# An antibody Fv against a Tissierellia thioredoxin family protein

The surface we are looking at belongs to a thioredoxin family protein from a Tissierellia bacterium. The antibody covered two helical stretches, mixing charged and nonpolar side chains, and a loop leading into the second. Every structure and outcome here was computed by comparing predicted interfaces, and none was measured.

The target sequence: MTYYYGNDCGVCAASRPRVQALADEYQVPMVLKFIEDNLAEAAQLLIFTVPAIVLRRGDKELHRQVRLIDFHQLELVLAKETA

The starting antibody: VH: EVKLEESGGGLVQPGGSMKLSCAASGFKYPPHHMDWVRQSPEKGLEWVAEILLYSGKIAIHYAESVKGRFTVSRDDSKSSVYLQMNSLRAEDTGIYYCSGSWLTYWGQGTLVTVSA VL: QVVLTQSPGIMSASPGEKVTITCSASSSVGNMYWFQQKPGTSPKLWIYSTSKLVSGVPARFRGSGSGTSYSLTISRMEAEDAATYYCQQSKYLPWTFGGGTKLEIK

Backbone model:
Amino acid sequence: MTYYYGNDCGVCAASRPRVQALADEYQVPMVLKFIEDNLAEAAQLLIFTVPAIVLRRGDKELHRQVRLIDFHQLELVLAKETA
Amino acid sequence: EVKLEESGGGLVQPGGSMKLSCAASGFKYPPHHMDWVRQSPEKGLEWVAEILLYSGKIAIHYAESVKGRFTVSRDDSKSSVYLQMNSLRAEDTGIYYCSGSWLTYWGQGTLVTVSA
Amino acid sequence: QVVLTQSPGIMSASPGEKVTITCSASSSVGNMYWFQQKPGTSPKLWIYSTSKLVSGVPARFRGSGSGTSYSLTISRMEAEDAATYYCQQSKYLPWTFGGGTKLEIK
């Protein structure tokens, strides 16, 4: 799971520990990426706002959320994909 | 099946202390996020605290009305979360629930009555 | 903190009537969550992410809204829908709940 964040993002700071807790709980690796250091990748993935999460298995995208993280939905997806 | 079970409620005098327990079972993985929520006729549902485990660290946040008086802890070897309540007031009276998976699973609740 | 104001506080509906319960937030919250509670039981998550029904929730329930204005709608009231409904936001700590709407069957 990749977590994209940016400068002066209060929602990113508040959401990050909670996203990390879910990733840890379901034993899914989490990678943090600063959006300004990853602009080409973000453009190709059509990530225009932060915070953003992208869940993949290999190169296949399984799920994403942008701007506001719904932790209930994220847990349902993680439970399904780690079953 | 997922189960949450609160215990430790009862009658206590103002200024007293009480410790609530929440036993979790049936989760595929130990929950890394748990909440305490209370309910009273006067205030309805009121979030009390959360405990969060991430990157081997513990973060705890409290509602302002209980900050400095209540302490949340967890014991993963017993699959349990605790709420230590000190300096209890009449307005702390209510049914106390533990909740897991971002308010998805709720226990049955335990009644705490603070009365002289 | 974000105050959630539900309206009405209490209402009654006959079987088959359309019911609408509203939840107004003091600040933009982006998503709303809804809980159903019957007497003697704990709250149950009913609607998440504003409009998504929890598995097992009847299709007559609908959630909608954005920003500061959200609603729960029952297209056709049934006796089993009599309960108290709470809205809840998780954008800003502290997490907050609405005051509840007690829905009764006539």

Numbering runs sequentially along each chain. H: and L: mark the heavy and light chains, and target residues have no prefix. Each design was compared with the parent sequence, the best up to that point.

## The Leu68–Asp70 loop and the first helix

We began with L:N31I in CDR-L1, where the asparagine only grazed Asp70. This mutation made predicted binding stronger. Isoleucine settled against Leu68 and Asp70, and L:Ser49 gained a hydrogen bond to Gln73. A nonpolar side chain probably suited the neighbouring leucine, and this design became the parent sequence.

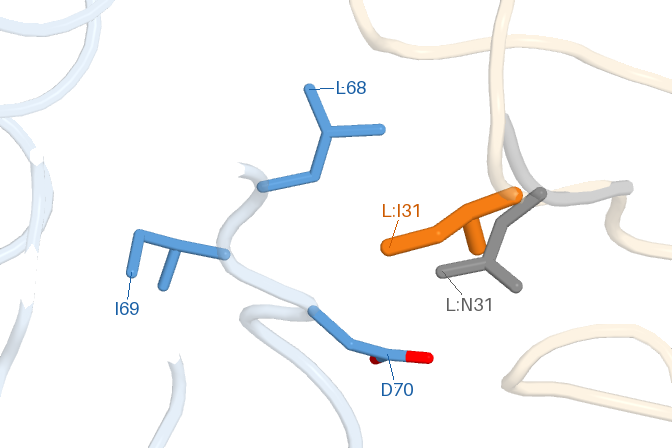
L:N31I beside Leu68, Ile69 and Asp70, with the old side chain gray, the new one orange and target residues blue. Each close-up shows one of several predicted models, with close polar atoms joined by dashes; the text counts only contacts that most of the models share.

Next came H:L53K in CDR-H2, where the leucine brushed Ala21. Our model estimated that it did not change binding. Lysine was just as peripheral, so its charge presumably found no partner, and leucine stayed.

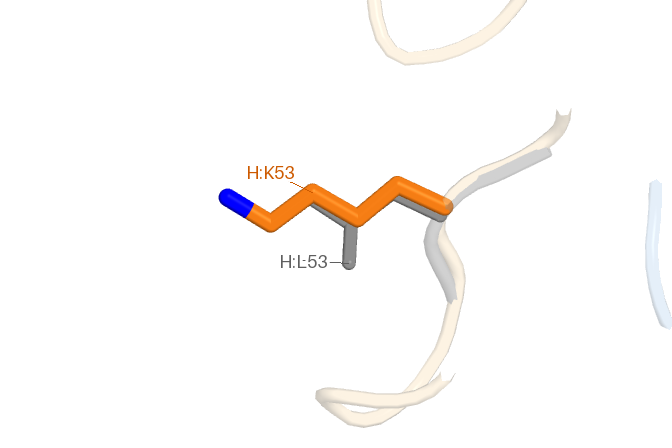
H:L53K, with no target residue close enough to draw.

H:H32S replaced a CDR-H1 histidine that lay against Ala21, Asp24 and Glu25, its backbone hydrogen-bonded to Glu25. With serine there, predicted binding appeared unaffected. Serine gave up Asp24 but added a side-chain hydrogen bond to Glu25, while H:Ser55 gained one to Asp24. The exchange seemed even and was not kept.

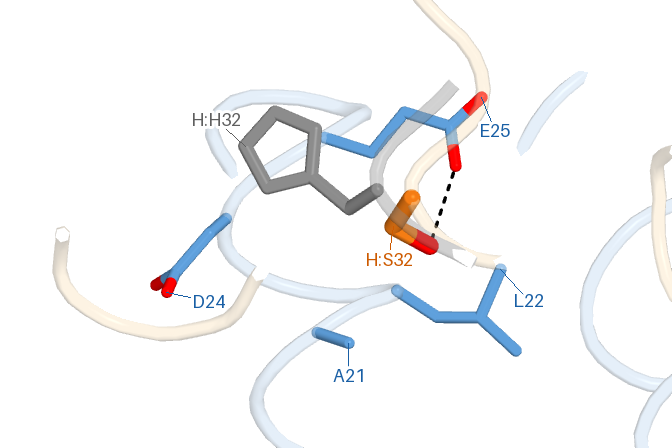
H:H32S with Ala21, Leu22, Asp24 and Glu25.

L:Y33R removed a CDR-L1 tyrosine that rested on Asp70 and hydrogen-bonded to it. The computed outcome was a loss of binding. You might expect a salt bridge, but arginine only skimmed Asp70, Phe71 and His72, and L:Ser49 lost its side-chain bond to Asp70. The tyrosine's fit apparently mattered more than opposite charge, so it stayed.

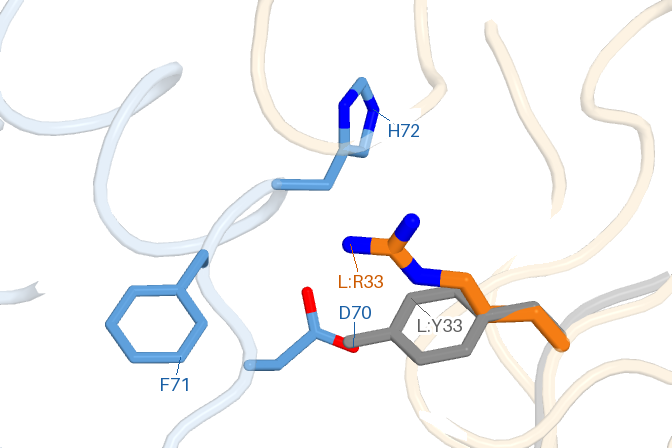
L:Y33R with Asp70, Phe71 and His72.

L:I31W/L:Y48H changed both the isoleucine on Leu68 and Asp70 and a framework tyrosine covering His72, Gln73 and Leu76. This design was expected to bind less avidly than the parent sequence. Tryptophan additionally reached Ile69, but histidine let go of Gln73, and L:Ser49 lost its backbone bond to Asp70 and its bond to Gln73. Those losses may have outweighed new contacts nearby, though we could not blame either mutation alone. Neither was kept.

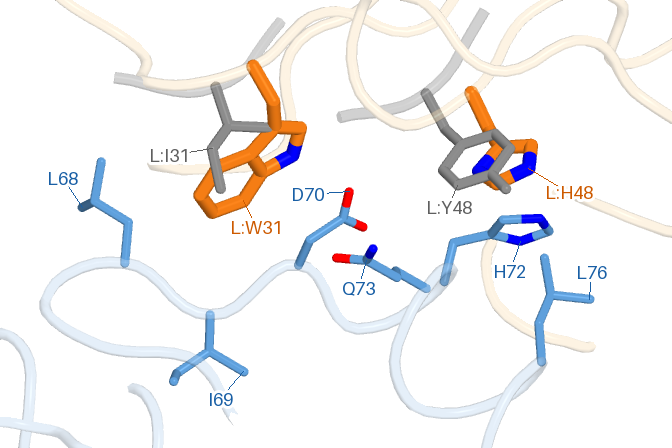
L:I31W/L:Y48H with Leu68, Ile69, Asp70, His72, Gln73 and Leu76.

Back in CDR-H1, H:P31A replaced a proline in glancing contact with Glu25. It made predicted binding weaker. Alanine made the same faint contact, so the contacts offered no explanation. Proline restricts the backbone and may have held the loop in shape, and it remained.

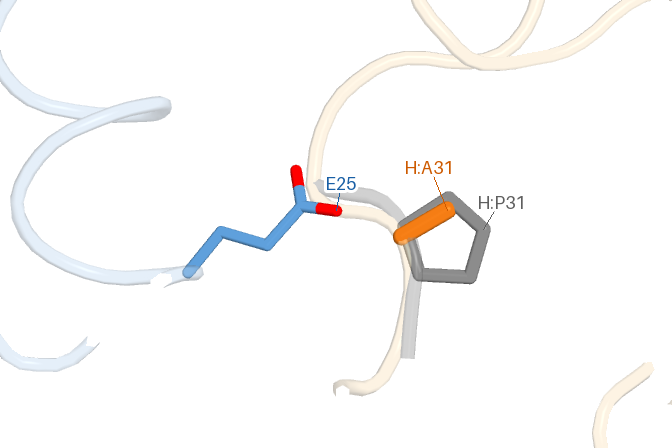
H:P31A near Glu25.

## CDR-L3 and the edges of the site

L:K91M altered a CDR-L3 lysine that leaned on Leu68. Our model estimated that it boosted binding. Methionine touched Leu68 and Ile69 only lightly, so tighter packing was not the evident cause. More likely, it helped to remove a charge from beside nonpolar residues. This became the parent sequence.

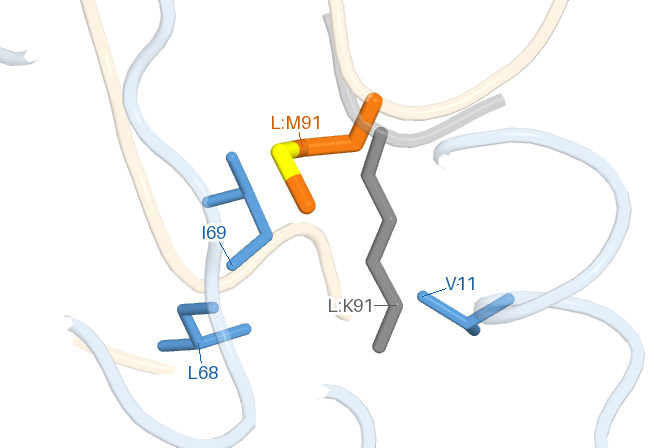
L:K91M with Val11, Leu68 and Ile69.

Next door, L:S90I replaced a serine with no lasting target contact. In its presence, modelled binding appeared unaffected. Isoleucine just reached Phe71, L:Tyr33 picked up His72, and L:Lys52 lay against Gln73. These additions seemed to count for little, and serine stayed.

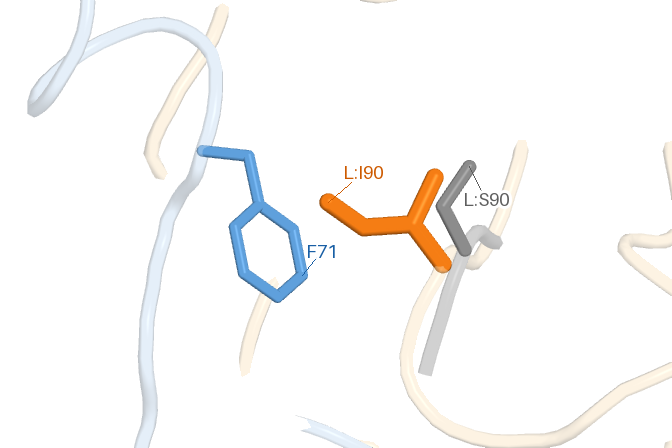
L:S90I near Phe71.

H:Y29L/L:I31R changed the CDR-H1 tyrosine spanning Glu25, Tyr26 and Gln27, together with the isoleucine on Leu68 and Asp70. The predicted outcome was a large loss of binding. The model could no longer place the antibody reliably, leaving no contacts to interpret. Losing the aromatic ring, putting a charge beside Leu68, or both could have been responsible. The pair was dropped.

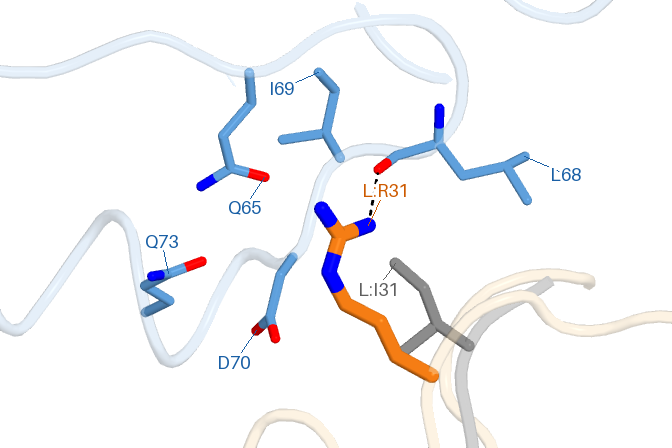
L:I31R, one of the paired mutations, with Gln65, Leu68, Ile69, Asp70 and Gln73.

H:L53K then returned, replacing the leucine near Ala21 in a parent sequence that now carried L:Met91. The design was expected to bind about as avidly as its parent. Lysine again hardly reached Ala21, consistent with a position outside the main interface, and was not adopted.

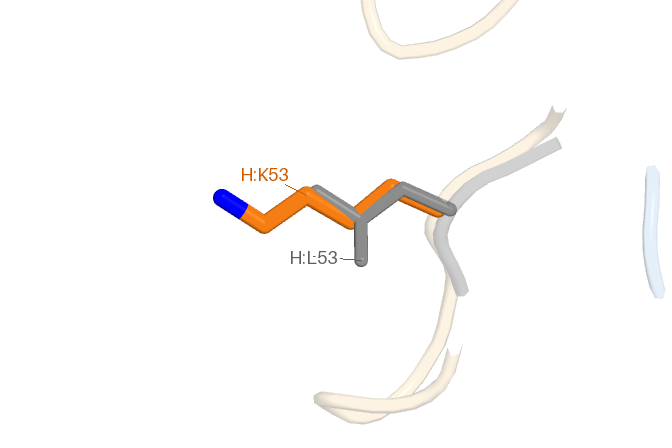
H:L53K, with no target residue within drawing range.

H:P30F replaced the other CDR-H1 proline, which also grazed Glu25. It made predicted binding no different. Phenylalanine remained marginal, although H:His32 gained a hydrogen bond to the Ala21 backbone. The ring apparently found little to cover, and proline was retained.

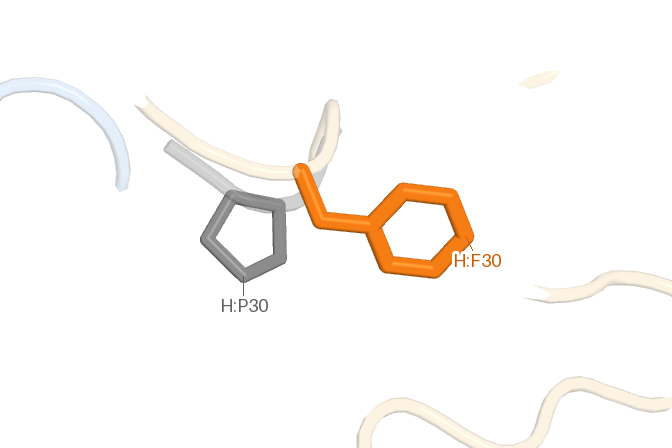
H:P30F, with no target residue near enough to show.

L:W95I removed a CDR-L3 tryptophan lying against Arg18. Our model estimated that binding did not change. Isoleucine made no persistent contact, while H:Trp102 gained a hydrogen bond to Glu75. Either that compensated or the original contact contributed little. The parent sequence kept its tryptophan.

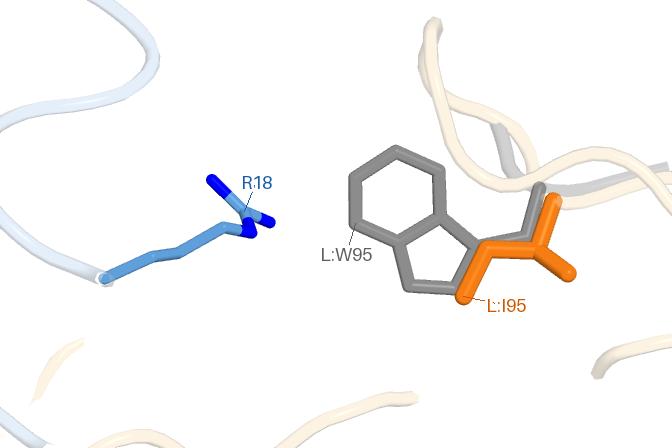
L:W95I near Arg18.

## The heavy-chain loops along the helices

H:S55D changed a CDR-H2 serine whose backbone hydrogen-bonded to Asp24. With aspartate present, predicted binding appeared unaffected. The bond survived, as you would expect of one made by the main chain, and the neighbouring negative charges seemed tolerated. Serine stayed.

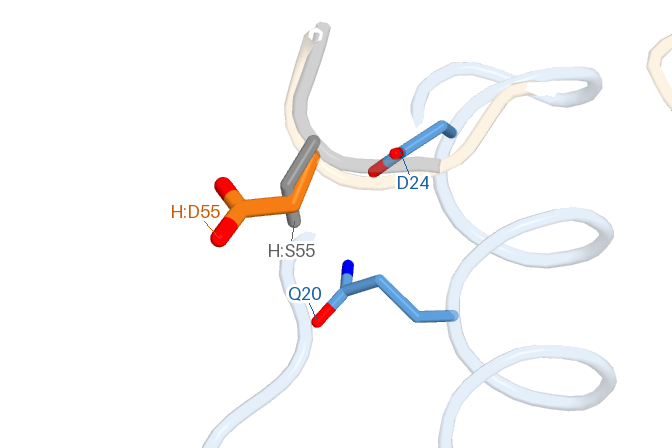
H:S55D with Gln20 and Asp24.

H:H32W revisited the histidine against Ala21, Asp24 and Glu25. The computed outcome was a severe loss of binding. No trustworthy arrangement of the complex emerged. Since histidine and serine both fitted, tryptophan was probably too bulky so close to the helix, and it was discarded.

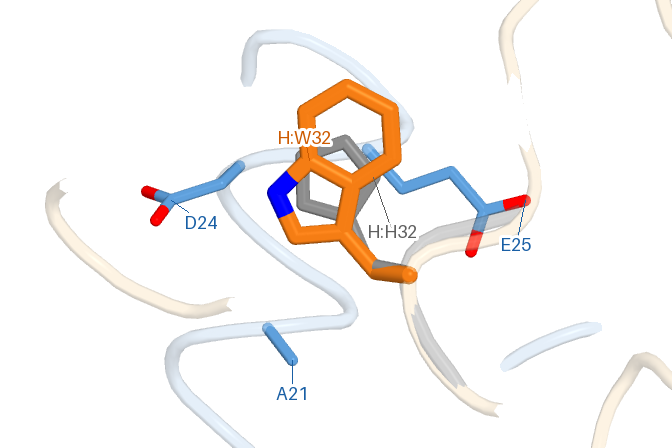
H:H32W with Ala21, Asp24 and Glu25.

In CDR-H3, H:W102Y replaced a tryptophan that bridged the helices, touching Arg18, Leu22, Phe71 and Glu75. This design was expected to bind less avidly than the parent sequence. Tyrosine kept Arg18, Leu22 and Phe71 and hydrogen-bonded to the Arg18 backbone, but lost Glu75, as did the hydrogen bond from H:Ser101. The larger ring probably filled this space better, and it stayed.

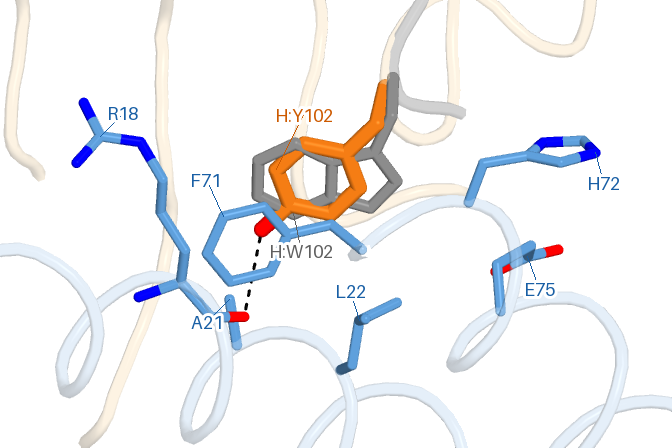
H:W102Y among Arg18, Ala21, Leu22, Phe71, His72 and Glu75.

H:H32S/H:L103Y changed the histidine on Ala21, Asp24 and Glu25 along with a CDR-H3 leucine that had no stable target contact. The pair made predicted binding stronger. Serine again hydrogen-bonded to Glu25, while tyrosine made no stable contact either. Around His72, H:Trp102 gained packing and a backbone hydrogen bond, and L:Tyr33 bonded to the target backbone, though H:Thr104 lost its packing.

Serine alone had been neutral in an earlier parent, so the tyrosine may have helped by repositioning its neighbours, but it was never tested alone. Both mutations entered the parent sequence.

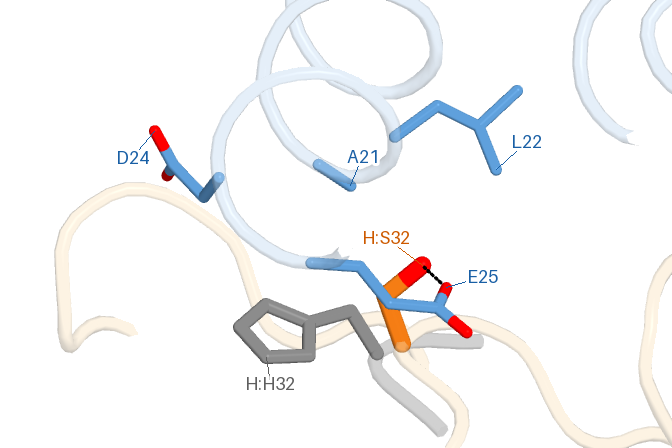
H:H32S, one of the paired mutations, with Ala21, Leu22, Asp24 and Glu25.

On that background, H:S55D again replaced the serine bonded through its backbone to Asp24. Our model estimated no real change in binding. The bond persisted, again suggesting that the side chain mattered little, and the mutation was not kept.

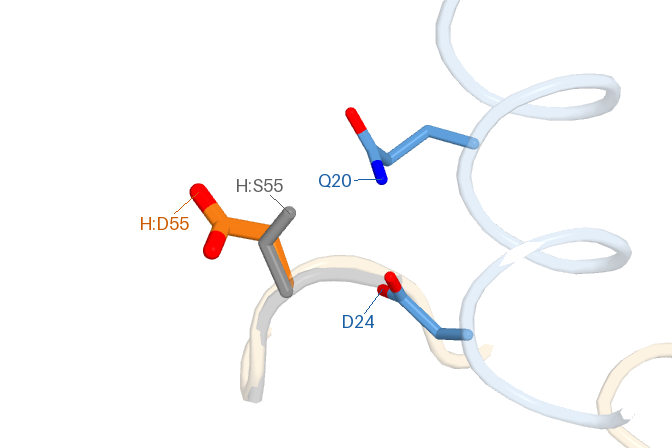
H:S55D beside Gln20 and Asp24.

## The whole interface

The best design carried H:H32S/H:L103Y/L:N31I/L:K91M. It was predicted to bind far better than the starting antibody, with moderate confidence in the modelled interface.

Its sequence: VH: EVKLEESGGGLVQPGGSMKLSCAASGFKYPPSHMDWVRQSPEKGLEWVAEILLYSGKIAIHYAESVKGRFTVSRDDSKSSVYLQMNSLRAEDTGIYYCSGSWYTYWGQGTLVTVSA VL: QVVLTQSPGIMSASPGEKVTITCSASSSVGIMYWFQQKPGTSPKLWIYSTSKLVSGVPARFRGSGSGTSYSLTISRMEAEDAATYYCQQSMYLPWTFGGGTKLEIK

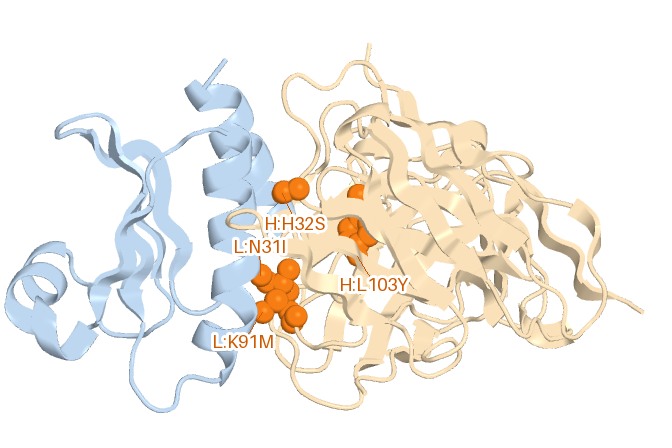
The final complex, with the target pale blue, the binder pale orange and the side chains that differ from the start as orange spheres.

So what did this target want? The predictions favored tryptophan at H:102 between the helices, tyrosine at L:33 against Asp70 and His72, and nonpolar side chains beside Leu68, namely isoleucine at L:31 and methionine at L:91. They also favored proline at H:31, and serine at H:32 paired with tyrosine at H:103.

The modelled interface further rested on H:Tyr29 over Glu25 to Gln27, L:Tyr48 on the second helix, the H:Glu50 salt bridge to Arg18, and hydrogen bonds from L:Ser49 and H:Ser101, though none was tested individually. H:30, H:53, H:55, L:90 and L:95 accepted the substitutions tried without benefit.

The predictions argued against a bulky ring at H:32, a smaller ring at H:102, alanine at H:31 and arginine at L:33. They also disfavored the pairs L:I31W/L:Y48H and, especially, H:Y29L/L:I31R.